# Recognition of a DUF4399 Domain by a Nanobody

The target was a DUF4399 domain-containing protein from Betaproteobacteria.

Target sequence: MIKQSIAASALFLSASLLSIQAGVAERVFFQSPQNNANVSSPVKLSFGLEGMKIAPLGEMTDKTGHHHIIVDGAPIAAGASIPADDTHIHFGKGQQEAEIKLAPGKHTLTMQFGNGAHQSYGAGMSQTITVNVEAAK

Starting nanobody, numbered sequentially along the chain: QVQLQESGGGLVQPGGSLRLSCAASGFIFDSGFMYWVRQAPEKGLEWVSTIDIDDGDTYYKDSVKGRFTVSRDNAKNTLYLQMNSLKPEDAAQYYCATPNVNYPPLRYRGQGTQVTVSS

Predicted complex (target, then binder):
Amino acid sequence: MIKQSIAASALFLSASLLSIQAGVAERVFFQSPQNNANVSSPVKLSFGLEGMKIAPLGEMTDKTGHHHIIVDGAPIAAGASIPADDTHIHFGKGQQEAEIKLAPGKHTLTMQFGNGAHQSYGAGMSQTITVNVEAAK
Amino acid sequence: QVQLQESGGGLVQPGGSLRLSCAASGFIFDSGFMYWVRQAPEKGLEWVSTIDIDDGDTYYKDSVKGRFTVSRDNAKNTLYLQMNSLKPEDAAQYYCATPNVNYPPLRYRGQGTQVTVSS
Repeated sequence: MIKQSIAASALFLSASLLSIQAGVAERVFFQSPQNNANVSSPVKLSFGLEGMKIAPLGEMTDKTGHHHIIVDGAPIAAGASIPADDTHIHFGKGQQEAEIKLAPGKHTLTMQFGNGAHQSYGAGMSQTITVNVEAAK
Repeated sequence: QVQLQESGGGLVQPGGSLRLSCAASGFIFDSGFMYWVRQAPEKGLEWVSTIDIDDGDTYYKDSVKGRFTVSRDNAKNTLYLQMNSLKPEDAAQYYCATPNVNYPPLRYRGQGTQVTVSS
């Protein structure tokens, strides 16, 4: 022990951190575009996923699902259904790349992972970026 | 309150058939998904089959594909699982479930119905 009773506390904290890190690898993210990118419509998207697996619409296997894109909206609460409308786009075939049409201007895009019945995994399985959509020339 | 009641389980020999029913109340089958899960002793819940109520599309776990058929009768507010060519690994407590409410899907399931496959 390099120094006194603090070593025992550090060991417990280290063990706790190791236990917590076993679950930290789960995330979704945009591979492209980058946050604050200038893009043209249709906007090309590339999705990233770690710690869970892609499954298509209808499959309810634990820790599986597919990506959803929310235009100008917030992440969907864990367990809540992800709406299906003009601003909530479902990639139910397990697509990891897509194109979406957006009006010119500034938009947020929220990637939300959800299970085979479109129930959200919550904000911890989401990422929000901002894009600037250029007017067509 | 959403209520689901499963029935139609029983004892069957390998290769036999059973038809499970799931009667729903507290909501109407008009949109969303309904699905079947099962639980064998000392195992977690395993997804079996899903039906999209809107368009009638069906989805199956690979190990049951071609043997099981999920369907519904909207007039009776009832979900069905036709199970053919039953195998010992299909023995389990079967539950129907719905993700149509703001709650986790397995929170809205019934007591289940037991399927036993033995010689």

All structures and binding effects described here were computed, not measured.

## CDR2 and target L57 and G58

The first candidate, T50V/Y59N, was predicted to form a looser complex than the starting design, the initial running best. Binder T50 had packed against target G58 and hydrogen-bonded to its backbone, while binder Y59 lay against target L57 and G58. Valine lacks threonine's hydroxyl and asparagine offers no aromatic face, so either loss could have mattered. The variant could not be placed reliably on the target.

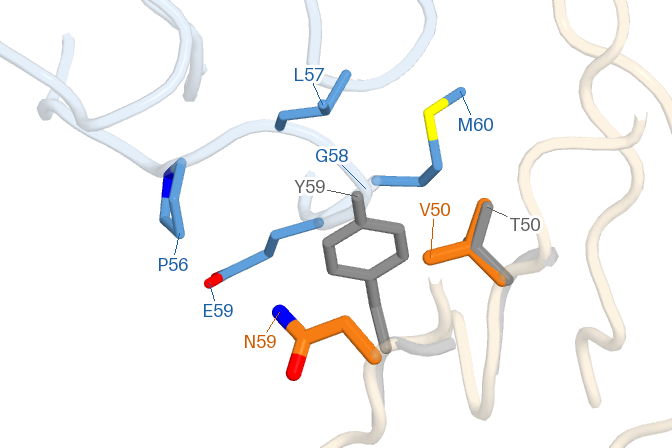
T50V/Y59N is overlaid on the earlier pose near target L57, G58 and E59, with old side chains gray, new ones orange and target residues blue. Only one of the repeated predictions is pictured each time, with dashes for its possible hydrogen bonds; the text follows the consensus of the predictions, so the two can differ.

## CDR1 and CDR3 around target M60 and A117

The binder bearing P99L/P105V was expected to stick less well than the running best. In CDR3, P99 had rested on target A117, and P105 had grazed target M60 and Q119. No dependable binding geometry emerged, but removing both prolines may have relaxed a useful loop shape.

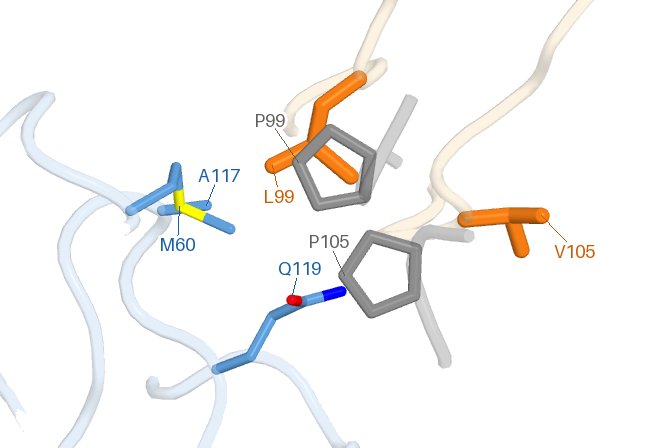
P99L/P105V is shown with target M60, A117 and Q119.

Following F33L, predicted binding was reduced. The ring of F33, in CDR1, had spanned target L57, A117 and H118, linking separate loops. Leucine is also hydrophobic but probably lacked the breadth to do the same, although its own contacts remained uncertain.

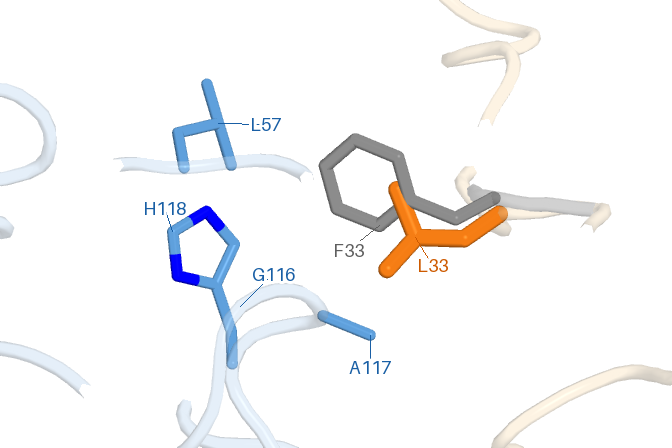
F33L is overlaid on the earlier pose beside target L57, A117 and H118.

Variant P99I/P105G had lower computed affinity than the running best. It put a branched side chain where binder P99 had met target A117, and a flexible glycine at the margin of the interface. Its placement was unresolved, leaving lost proline rigidity as a plausible but unproven cause.

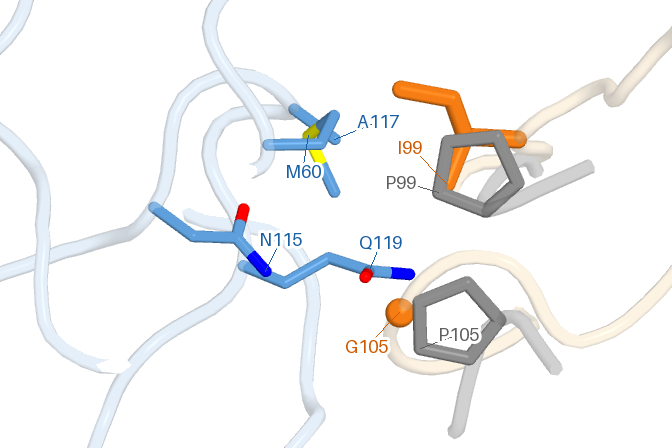
P99I/P105G is shown with target M60, N115, A117 and Q119.

The complex with Y35L was predicted to be tighter, and this candidate became the running best. In CDR1, leucine packed against target M60 as tyrosine had, but the binder shifted. Its V101 now met target G79 and Q119, and its Y103 met target D62. The smaller side chain may have helped indirectly, by letting CDR3 settle against the target.

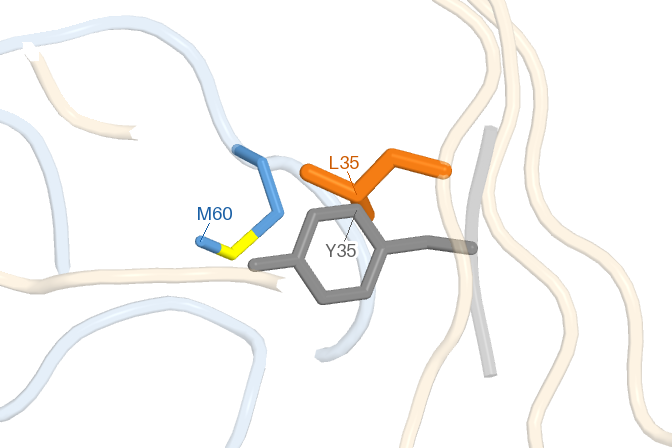
Y35L is shown beside target M60.

The binder bearing L35Y/V101P was expected to stick better still, and it was carried forward. The restored tyrosine kept the contact with target M60. Binder V101 had packed against target G79, Q119 and Y121, whereas proline only brushed A78, G79 and Q119. The pose moved again, and binder Y103 and P105 lost their packing against target D62, so the contacts did not explain the gain. This design differed from the start only by V101P, which suggested that the proline helped, perhaps by stiffening CDR3.

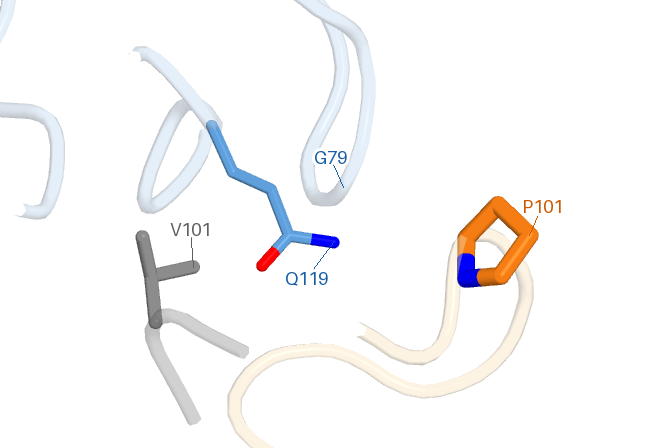
V101P is shown near target G79 and Q119, with the old binder overlaid on the new pose.

Following Y35M, modelled binding was greatly reduced. A flexible chain replaced the ring that had lain against target M60, and no trustworthy pose was found. Hydrophobic character alone was apparently insufficient at binder position 35.

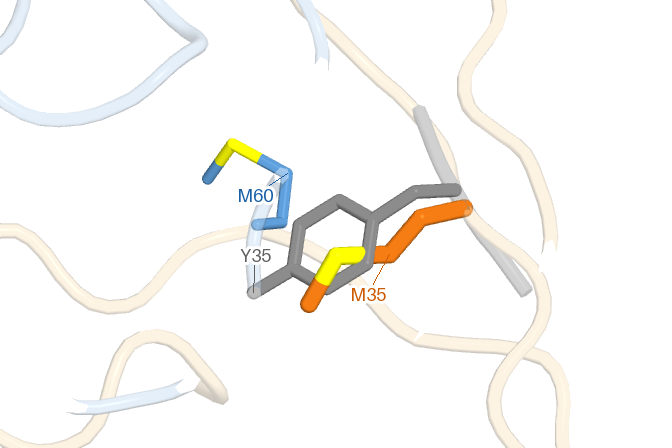
Y35M is shown beside target M60.

## CDR3 beside target G79 and Q119

Variant P101G/P104G had far lower predicted affinity than the running best. Binder P101 had only skimmed target A78, G79 and Q119, and P104 had made no lasting contact. Although the new arrangement was uncertain, so large a loss from such peripheral residues pointed to loop conformation. Glycine allows many more backbone shapes than proline, raising the cost of ordering a loop.

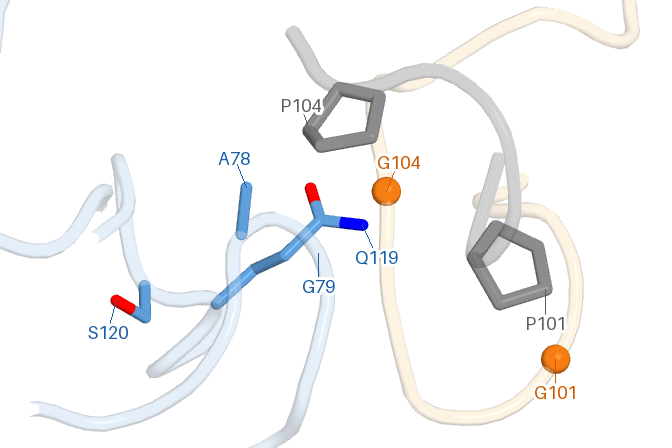
P101G/P104G is overlaid on the earlier pose near target A78, G79, Q119 and S120.

The complex with P99I/N100R was computed to be much looser. Isoleucine retained the packing that binder P99 now made against target Q119, and added a backbone hydrogen bond to it and contact with target M60. In the shifted pose, binder P105 also reached target G79. Arginine, however, lost the backbone hydrogen bond from binder N100 to Q119 and found no steady partner. That loss, or removal of the proline, may have outweighed the added contacts.

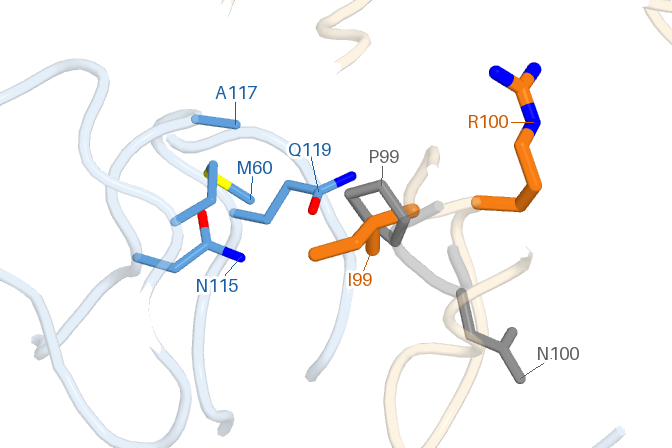
P99I/N100R is shown with target M60, N115, A117 and Q119.

## The tyrosines along target L57 to M60

The binder bearing Y59V was predicted to stick far worse than the running best. This CDR2 tyrosine had covered target L57 and G58, where glycine leaves the backbone accessible to a flat ring. Valine was probably too short to cover that surface, though the variant could not be positioned with confidence.

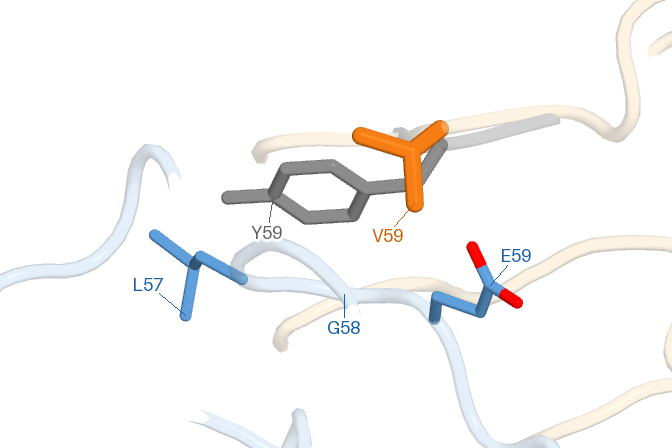
Y59V is overlaid on the earlier pose beside target L57, G58 and E59.

Following Y35W/P99H, computed binding fell sharply. Binder Y35 had contacted target M60, and binder P99 target Q119, but the contacts of their replacements could not be established. Tryptophan may have crowded M60, or histidine may have disturbed CDR3; the candidate did not separate these effects.

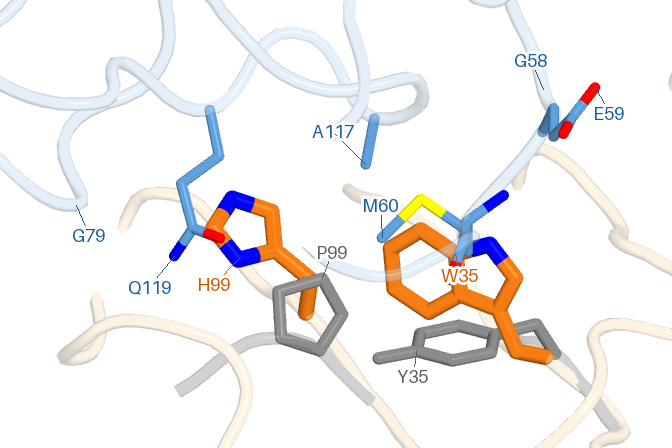
Y35W/P99H is overlaid on the earlier pose near target M60, A117 and Q119.

Variant Y35V had much lower predicted affinity than the running best. The binder shifted, and valine made no stable contact where tyrosine had met target M60. Unlike leucine, which had reached M60 in the earlier V101 background, valine was probably too short.

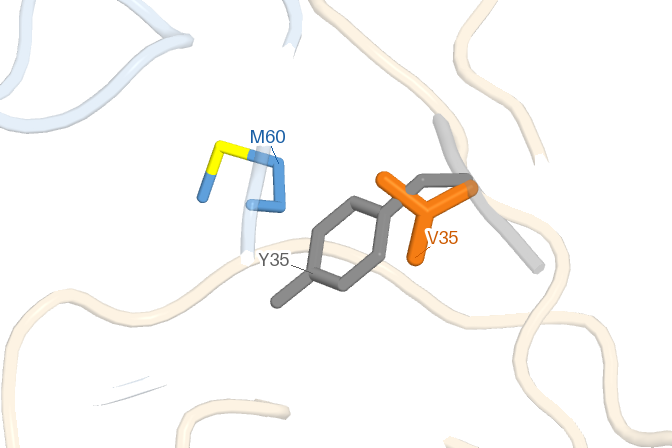
Y35V is shown beside target M60.

## The CDR3 backbone and target Q119

The complex with N100S was predicted to be tighter, making this candidate the running best. Serine preserved the backbone hydrogen bond to target Q119, and binder Y103 gained packing against target A78. That bond did not require asparagine's amide, and a smaller side chain may have let the loop fit more closely.

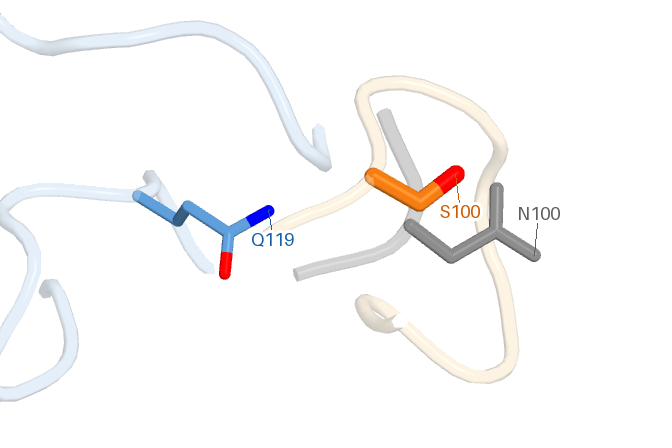
N100S is shown beside target Q119.

The binder bearing P101I/L106T was expected to stick much less well. Isoleucine, like proline, made only glancing contact around target A78 and G79. Binder L106 had packed against target Y121 and formed a backbone hydrogen bond to Q119; threonine did neither, although binder Y103 now reached Y121. Losing leucine's nonpolar contact with the ring was a plausible cause, but removal of the proline could also have contributed.

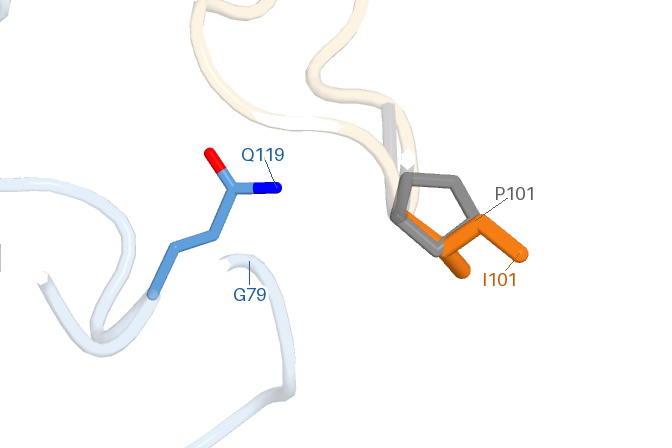
P101I is shown with target G79 and Q119.

Following S100T, predicted binding was greatly reduced. Threonine kept the backbone hydrogen bond to target Q119, yet binder P99 lost its packing there, binder L106 lost its hydrogen bond to the same residue, and binder R107 lost a salt bridge with target D62. The added methyl group, branching close to the backbone, may have distorted much of CDR3.

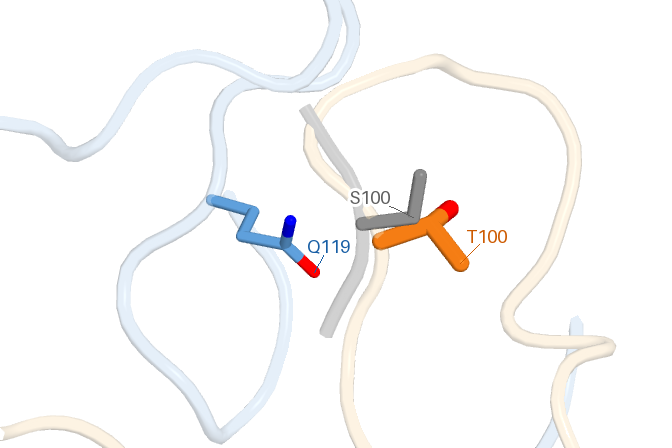
S100T is shown beside target Q119.

## The interface as a whole

The best design overall carried N100S/V101P relative to the start. It was predicted to bind far better than the starting design, and its interface was modelled with moderate confidence.

Final sequence: QVQLQESGGGLVQPGGSLRLSCAASGFIFDSGFMYWVRQAPEKGLEWVSTIDIDDGDTYYKDSVKGRFTVSRDNAKNTLYLQMNSLKPEDAAQYYCATPSPNYPPLRYRGQGTQVTVSS

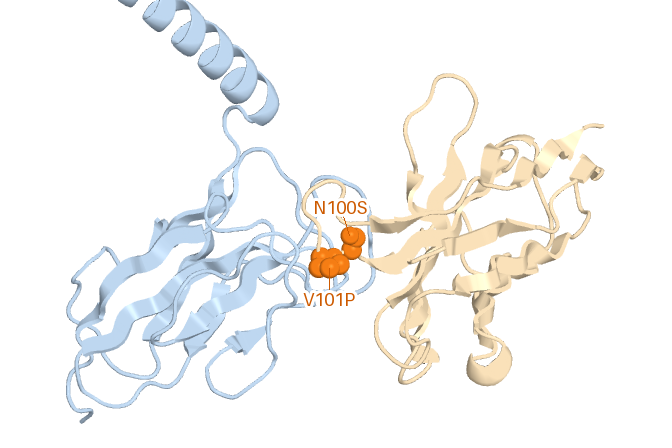
The final complex is shown with the target pale blue, the binder pale orange and the N100S/V101P side chains as orange spheres.

Along the target loop from L57 to M60, the predictions favored broad aromatic side chains. Binder F33 bridged target L57 and A117, binder Y59 covered L57 and G58, and framework W47, which was never varied, lay against target E59 and M60. Binder T50 offered a small polar partner for the G58 backbone, though it was never changed alone. Binder position 35 suited tyrosine against M60, or leucine in the V101 background; leucine was not tried with P101.

In CDR3, the predictions favored a constrained loop presenting its backbone to target Q119, with a small, unbranched serine at 100 and proline at 101. Support for keeping binder P99, P104 and P105, and the hydrophobic L106 against target Y121, came only from paired substitutions. Binder Y103 against target A78 and the positive R107 opposite target D62 completed the modelled interface. The predictions weighed against smaller side chains at binder positions 33 and 59, methionine or valine at 35, threonine at 100, and trading CDR3 prolines for glycine.